Shaping an antibody against ribosomal protein mL67

An aspartate on a target loop stands out at this site, drawing arginines from the starting antibody into salt bridges. The target is the large ribosomal subunit protein mL67 (mhr1) of Schizosaccharomyces pombe, and the binder is an antibody Fv. All structures and binding effects here are predicted by computer, not measured.

Target sequence: MLEKNKYLYIFRHIQTNQVLLSQGNVLKKTALFQLPYPLQKPVAPNGMRPAKLRKDHWVPLLKVEFPNESMFQSVFMQLLNYRKYRSVQPLTSDLLKLPIPVRRRKIMRQEVPNTIADLADILNKEKFPENSVRLQLSDKSDSEYADWPPSVQIDSEEIKLSRGFREKTTVDEAR

Starting antibody: VH: QVTLKESGPTLVKPTQTLTLTCTFSGFSLSTYGVGVAWIRQPPGKALEWLAHIDWDDDKRYYPALKNRLTITKDTSKNQVVLTMTNMDPVDTATYYCARIRLYDYSGYFDLWGQGTLVTVSS VL: EIVLTQSPDFQSVTPKEKVTITCRASQSIGSYIHWYQQKPDQYPKLLIKYASQSFSGVPSRFSGSGSGTDFTLTINSLEAEDAATYYCQQYDSLPLTFGQGTKVEIK

Predicted structure:
């Protein structure tokens, strides 16, 4: 019961590099409400029409295992708050001077590094035991976006990419 | 352990060129969002940003001093070098190198060297 | 160039009392302001980033607030070790600029 969910899953869009946070290893449509853009404006006044979810367009970025559900929930909510806060901040004056296509590309390219830096900032402020948080990346070089606290153990194995966090078994490889 | 340390001459004569080296360890300038900056502080006065160079080799200079400043990096040696030409007694200051975090196209300095006092006098 | 004007230039404050330092920008800079502490004969240390986000290892008595043009650094209950000069710094646009500093002393 207390161990139902102690995993954070983060996905990256293959084309735009936008990021989605997930409590599960499979994305749900409701995760799209995290996207600051392109905005999926409500067609009707009383609702928000989610962006089309193309699950084949979202690949694993990283996975975090926490010691327990309580720590997972704390970090997950803080990450969501960081993203919401960033989404409502005005852009810097220097960004606004750039042509719109250039500006848009620069902002989108920042989502992966920003999310990883936010995660590390949260973990550096938390008082977790040494090596109690296991981080696994799809591309280990992405760990270079931040300085990690002693509580984080970075897994030497990368997540094997297909379109999810599911790995093929050794039985499949023996075939 | 992440450190930066400034090195170079502590006494320079007017009109001479100052060359300062920042040697750092525990981080890489090839890391996205990382840069190294030079900031100076005249005795008893405020901090003044001079220049920074980032992971993408983008260089930014304080406009009034741009013609006197050159910033370069050697990522393999973990070094950043500042050259400032035509030194004057008003340039007497403690010179710091610092790591700048360039997230969100803004920046702050999360790690500083201990600084080196450079005196410009005849 | 964005000018940051701090107030006051100097404060002498009784221990355990509240310290308030303001920083006013010459134009709107959103929340792109950061605060530093520099103790005598030391290098500066980051306290607050993005107006209100506490940096790792900073005591909880330090807090920041504001947006736009008016920003505040607050020390809830001044400790003797907090005697220092405090600087605000912006990077909403280049050139990157600092305020003139606010010196805080123990009365």
């Amino acid at each position: 019961m207390l161990e139902k969910n102690k995993y954070l899953y983060i996905f990256r869009h293959i084309q735009t590099n936008q990021v989605l946070l997930s409590q599960g290893n499979v994305l749900k449509k409701t995760a799209l409400f995290q996207l600051p853009y392109p905005l999926q404006k409500p067609v009707a006044p009383n609702g928000m029409r989610p962006a089309k979810l193309r699950k084949d367009h979202w690949v694993p970025l990283l996975k975090v295992e926490f010691p327990n559900e309580s720590m997972f929930q704390s970090v997950f909510m803080q990450l969501l708050n960081y993203r919401k806060y960033r989404s409502v901040q005005p852009l810097t004056s220097d960004l606004l001077k750039l042509p719109i296509p250039v500006r848009r590309r620069k902002i989108m390219r920042q989502e992966v590094p920003n999310t990883i830096a936010d995660l590390a900032d949260i973990l550096n402020k938390e008082k977790f035991p040494e090596n109690s948080v296991r981080l696994q990346l799809s591309d280990k070089s992405d760990s270079e976006y931040a300085d990690w606290p002693p509580s984080v153990q970075i897994d030497s194995e990368e997540i094997k990419l297909s379109r999810g966090f599911r790995e093929k078994t050794t039985v499949d490889e023996a075939r | 352990q992440v450190t930066l340390k400034e090195s170079g001459p502590t006494l320079v004569k007017p009109t001479q060129t100052l060359t300062l080296t920042c040697t750092f360890s525990g981080f890489s300038l090839s890391t996205y969002g990382v840069g190294v900056a030079w900031i100076r502080q005249p005795p008893g006065k405020a901090l003044e940003w001079l220049a920074h160079i980032d992971w993408d080799d983008d260089k930014r200079y304080y406009p009034a001093l741009k013609n006197r400043l050159t910033i370069t990096k050697d990522t393999s040696k973990n070094q950043v070098v500042l050259t400032m030409t035509n030194m004057d007694p008003v340039d007497t200051a403690t010179y710091y190198c610092a790591r700048i975090r360039l997230y969100d196209y803004s920046g702050y300095f999360d790690l500083w060297g201990q600084g080196t006092l450079v005196t410009v006098s005849s | 160039e964005i000018v940051l004007t701090q107030s006051p230039d100097f404060q002498s404050v009784t221990p355990k009392e509240k310290v308030t330092i303001t920083c006013r920008a010459s134009q709107s800079i959103g929340s792109y302001i950061h605060w530093y502490q520099q103790k005598p004969d030391q290098y500066p240390k980051l306290l607050i980033k993005y107006a209100s986000q506490s940096f790792s290892g900073v005591p909880s008595r330090f807090s920041g607030s504001g947006s736009g043009t008016d920003f505040t650094l607050t020390i809830n209950s001044l400790e003797a070790e907090d005697a220092a000069t405090y600087y605000c710094q912006q990077y909403d646009s280049l050139p990157l600029t600092f305020g003139q500093g606010t010196k805080v002393e123990i009365k």

Numbering is sequential along each chain, which makes that aspartate target D147. Antibody residues are marked heavy-chain or light-chain. Each trial alters the parent sequence, meaning the best design so far.

Heavy-chain Y105, in CDR-H3, lies against target L95, K106 and Q110 and hydrogen-bonds to the K106 backbone. What follows from heavy-chain Y105A, with L102Y and L111Y at positions lacking steady contacts?

The modelled interaction is about the same, so the parent sequence stays. Alanine still touches target L95, and its backbone bonds to Q110. Heavy-chain Y103 gains hydrogen bonds to target R86 and D118, while heavy-chain D104 loses its links to target R86 and N114. Gains and losses may cancel.

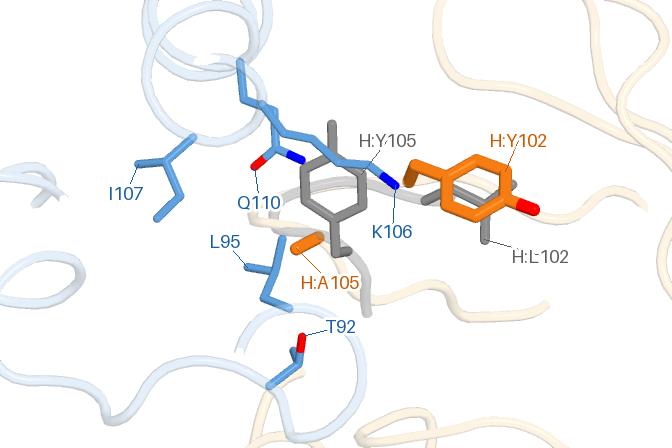
Heavy-chain Y105A and L102Y, with old side chains gray, new ones orange, and target residues including L95, K106 and Q110 blue. In every panel, a dashed line is a polar contact in that particular model; only those that persist from model to model count as bonds in the text.

Light-chain Y32 rests on target L91 and T92 and hydrogen-bonds to the P90 backbone, while light-chain Q27 has no steady partner. What do light-chain Q27T and Y32L do?

They make the modelled interaction far weaker and are dropped. No reliable pose emerges to show why. Leucine lacks tyrosine's ring and hydroxyl, a plausible cause, though neither substitution is tested alone.

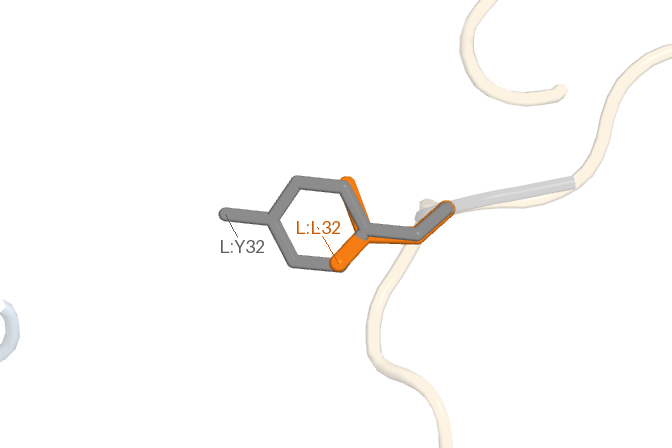
Light-chain Y32L, with the old binder laid onto the new pose.

Heavy-chain D104 forms a salt bridge with target R86 and a hydrogen bond with N114. What if heavy-chain D104Y accompanies heavy-chain Y105Q and light-chain Y32Q, which replace the tyrosines beside target K106 and P90?

The modelled interaction gets much weaker, and the parent sequence stands. The pose is too uncertain to read. Removing a charge pair and both aromatic contacts may cost too much at once.

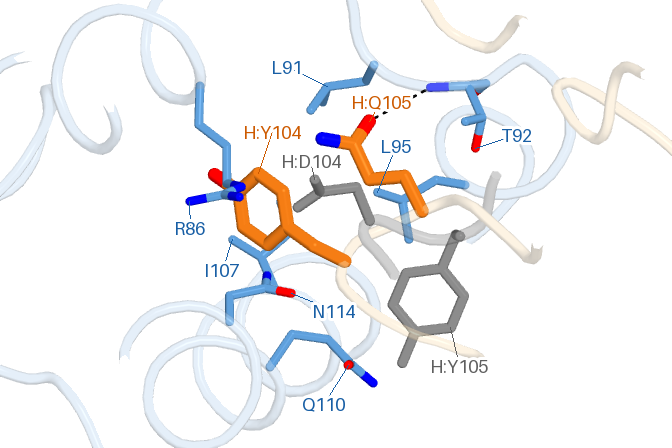
Heavy-chain Y105Q and D104Y with target R86, L95, Q110 and N114.

How does heavy-chain Y105S, removing the ring from target L95, K106 and Q110, fare alongside heavy-chain L102W and L111Y, whose leucines lack steady contacts?

The modelled interaction gets far stronger, and all three substitutions enter the parent sequence. Serine hydrogen-bonds to target Q110 through both backbone and side chain, heavy-chain Y111 bonds to target D147, and the tryptophan finds no steady partner. Heavy-chain Y103 settles against target R86 and N114, although heavy-chain R101 and D104 lose their salt bridges. Serine's hydroxyl may explain the contrast with alanine, but heavy-chain position 102 also differs between those trials.

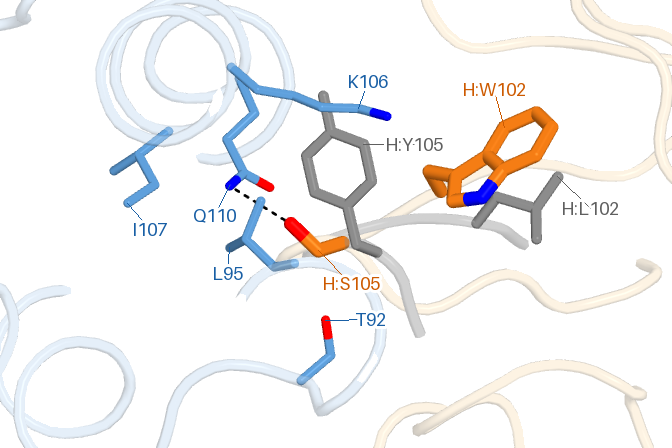
Heavy-chain Y105S and L102W with target L95, K106 and Q110.

Heavy-chain D104 now leans on target R86, with its backbone bonded to N114. What comes of lengthening it through heavy-chain D104E, together with W102Y at the noncontacting tryptophan?

Little changes in the modelled interaction, and neither substitution is kept. Glutamate restores the salt bridge to target R86 and adds a hydrogen bond to N114. The cost of ordering and desolvating a flexible, charged side chain may offset these gains.

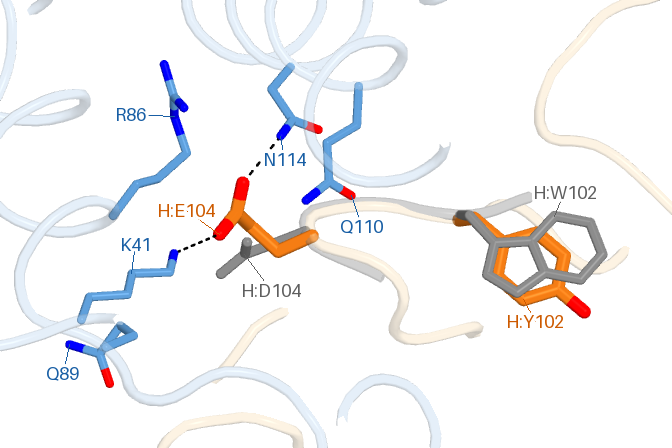
Heavy-chain D104E and W102Y with target R86, Q110 and N114.

Heavy-chain S105 hydrogen-bonds to target Q110, whereas heavy-chain W102 and Y108 make no lasting contact. What is the effect of heavy-chain W102T, S105H and Y108W?

The modelled interaction gets weaker, so the set is discarded. Histidine lies against target L95, K106 and Q110, much as the original tyrosine does, without serine's hydrogen bonds. Threonine only grazes target Q110. A small hydroxyl-bearing residue may suit heavy-chain position 105 better than a ring, though the other substitutions could contribute.

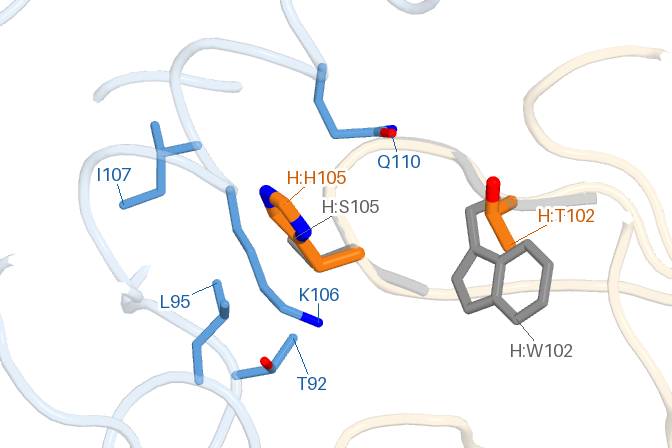
Heavy-chain S105H and W102T with target L95, K106 and Q110.

Heavy-chain Y103 nestles among target R86, N114, A117 and D118, hydrogen-bonding to R86 and D118. What happens with heavy-chain Y103W, plus W102Y at its noncontacting neighbour?

A far weaker modelled interaction results, and the parent sequence is retained. The new tryptophan keeps a bond to target D118 but lies against Y85 and R86, away from N114 and A117. The new tyrosine only brushes target N114. Since heavy-chain W102Y is tolerated in an earlier combination, a poor fit of the larger ring is the likelier cause.

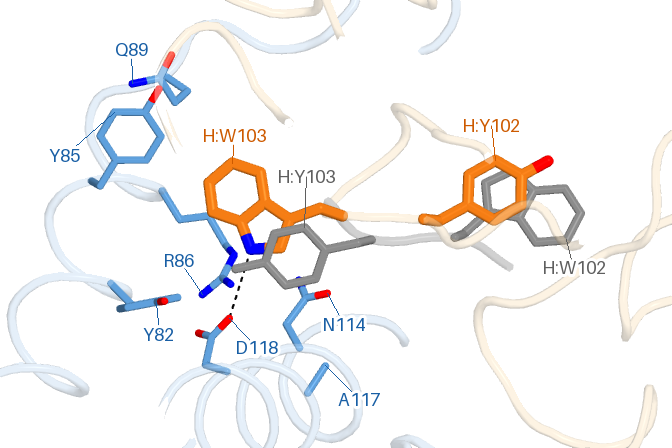
Heavy-chain Y103W and W102Y with target Y85, R86, N114 and D118.

Neither heavy-chain H52, in CDR-H2, nor heavy-chain W102 steadily touches the target. Where do heavy-chain H52L and W102Y lead?

They leave the modelled interaction about level and are not adopted. Neither new residue engages the target. Heavy-chain R101 regains its salt bridge to target D147 while light-chain contacts with target Y85 are lost, possibly an even trade.

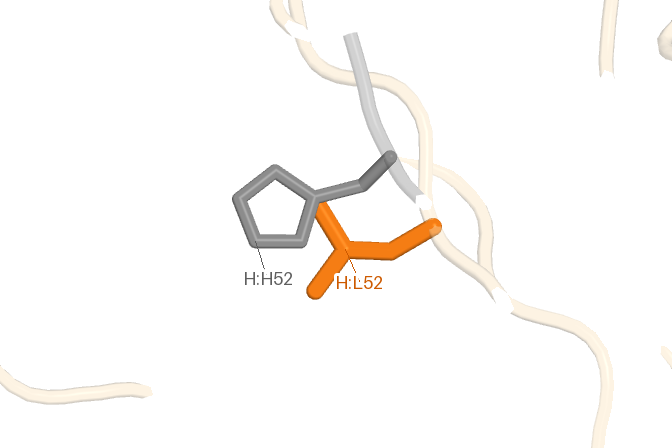
Close-up of heavy-chain H52L.

Heavy-chain S105 bonds to target Q110, while heavy-chain I100, W102, S106 and F109 have no steady partners. What do heavy-chain I100V, W102F, S105T, S106T and F109L do together?

The modelled interaction gets slightly stronger, and all five join the parent sequence. Heavy-chain T105 keeps the backbone bond to target Q110 and hydrogen-bonds to T92. Heavy-chain T106 skims target T92, and the other three remain out of contact. Elsewhere, heavy-chain R101 pairs with target D147, and the backbones of light-chain Y50 and S54 bond to target Y85 and K125. The small gain cannot be assigned to one substitution.

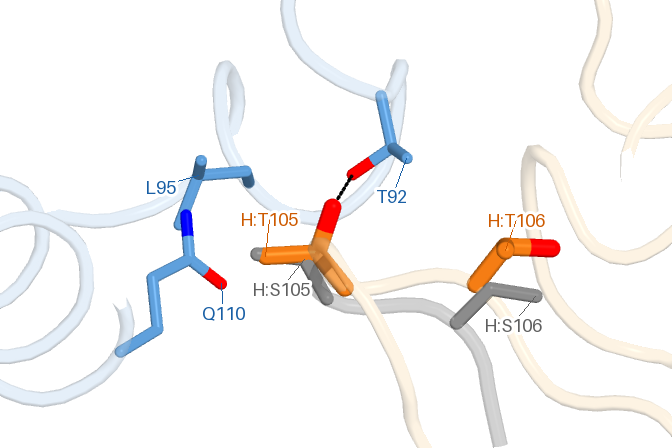
Heavy-chain S105T and S106T with target T92, L95 and Q110.

Light-chain Y50, in CDR-L2, sits against target Y85 and Q89, and its backbone bonds to Y85. What does removing its hydroxyl through light-chain Y50F do?

It makes the modelled interaction far weaker, so tyrosine stays. Phenylalanine scarcely reaches target Y85, and heavy-chain Y103 loses contacts with target R86 and D118. The hydroxyl has no evident target partner, so the contacts do not fully explain the loss, but the antibody may sit differently without it.

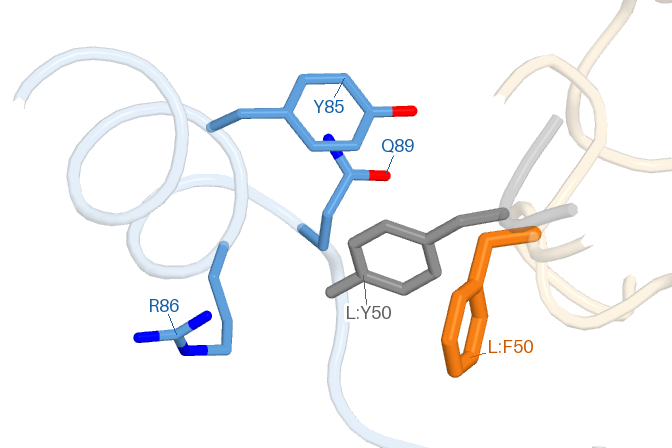
Light-chain Y50F with target Y85, R86 and Q89.

Heavy-chain T105 hydrogen-bonds to target T92 and, through its backbone, to Q110. What if heavy-chain T105S is made alone?

The modelled interaction holds roughly steady, and threonine remains. Serine touches target L95 and bonds to Q110. Either small hydroxyl-bearing residue seems to serve, suggesting that threonine's extra methyl matters little.

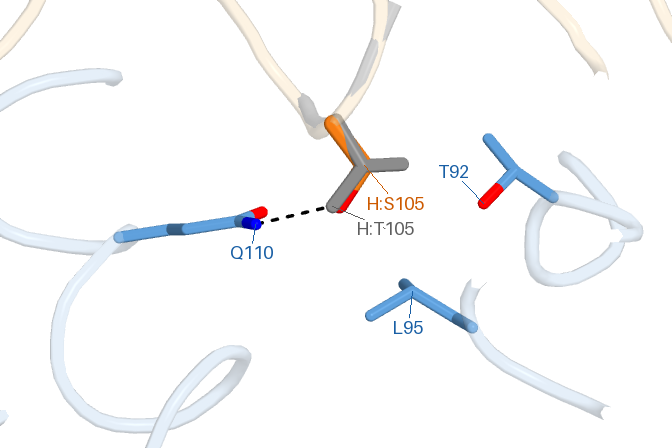
Heavy-chain T105S with target T92, L95 and Q110.

Light-chain Q53 rests against target Y85. How does the design respond to the longer, positively charged side chain of light-chain Q53R?

The modelled interaction gets stronger, and arginine is carried forward. It lies against target Y82 and forms a salt bridge with D118, although light-chain Y50 loses its backbone bond to target Y85. This lone substitution earns the credit, probably because its reach and charge complement an acidic helix face.

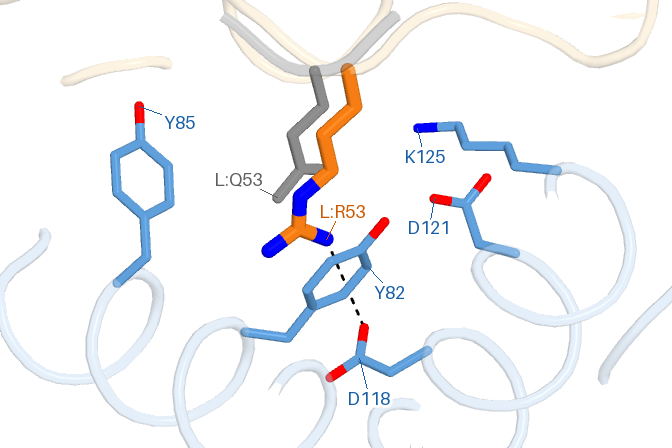
Light-chain Q53R with target Y82, Y85, D118 and D121.

Heavy-chain T31, in CDR-H1, touches and hydrogen-bonds to target E144. What does heavy-chain T31N bring?

The modelled interaction is essentially unchanged, and the parent sequence is kept. Asparagine still touches target E144 but lacks the hydrogen bond, which may be worth little in competition with water.

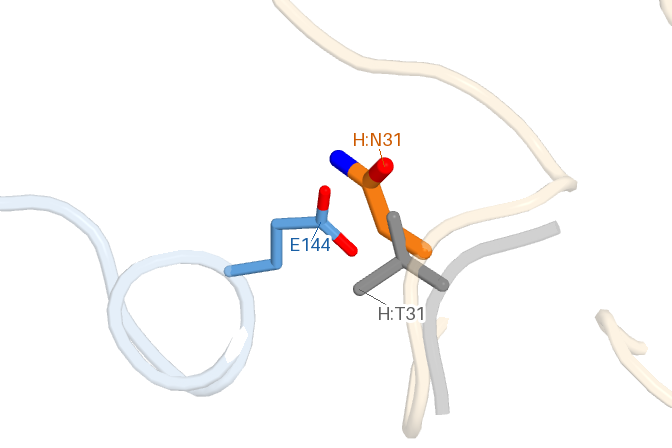
Heavy-chain T31N with target E144.

Light-chain D92, in CDR-L3, bonds backbone to backbone with target S93 and D94, and its side chain also bonds to target S93. Light-chain S93 only grazes that pair. What follows from light-chain D92Q and S93H?

The modelled interaction becomes much weaker, and both are rejected. Glutamine merely rests on target T92, and histidine hardly touches target S93. Heavy-chain T105 and light-chain Y32 also lose hydrogen bonds. The short aspartate probably anchors this stretch, though the histidine may share responsibility.

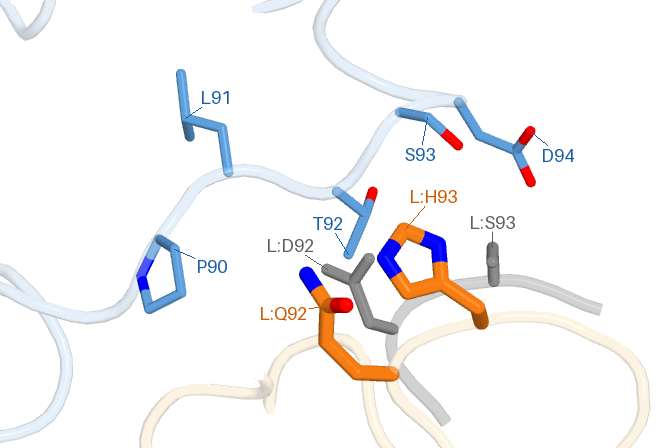
Light-chain D92Q and S93H with target T92, S93 and D94.

The best design carries heavy-chain I100V, L102F, Y105T, S106T, F109L and L111Y with light-chain Q53R. Its modelled interaction is far stronger than the starting antibody's, and its interface is predicted with confidence.

Final antibody: VH: QVTLKESGPTLVKPTQTLTLTCTFSGFSLSTYGVGVAWIRQPPGKALEWLAHIDWDDDKRYYPALKNRLTITKDTSKNQVVLTMTNMDPVDTATYYCARVRFYDTTGYLDYWGQGTLVTVSS VL: EIVLTQSPDFQSVTPKEKVTITCRASQSIGSYIHWYQQKPDQYPKLLIKYASRSFSGVPSRFSGSGSGTDFTLTINSLEAEDAATYYCQQYDSLPLTFGQGTKVEIK

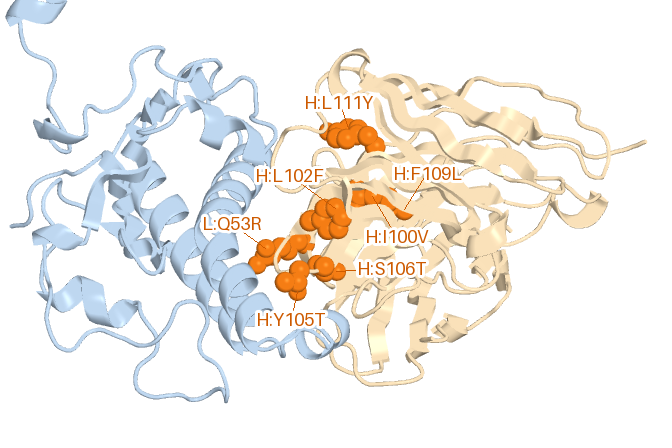
The whole final complex, with the target pale blue, the binder pale orange and side chains that differ from the start as orange spheres.

Against this target, the predictions favor tyrosine at heavy-chain 103, beside target N114, A117 and D118, and serine or threonine at heavy-chain 105, beside target Q110. Single substitutions support tyrosine at light-chain 50, against target Y85, and arginine at light-chain 53, paired with target D118. Combined substitutions suggest keeping light-chain Y32 and D92 for their hydrogen bonds along target P90 to D94. Heavy-chain R99 and R101 meet target D147, and light-chain K49 meets target D121, although these positive charges go untested.

The predictions leave some freedom at heavy-chain 31 and among aromatic residues at heavy-chain 102. They disfavor phenylalanine at light-chain 50 and, less certainly, tryptophan at heavy-chain 103, a ring at heavy-chain 105, and giving up light-chain Y32 or D92.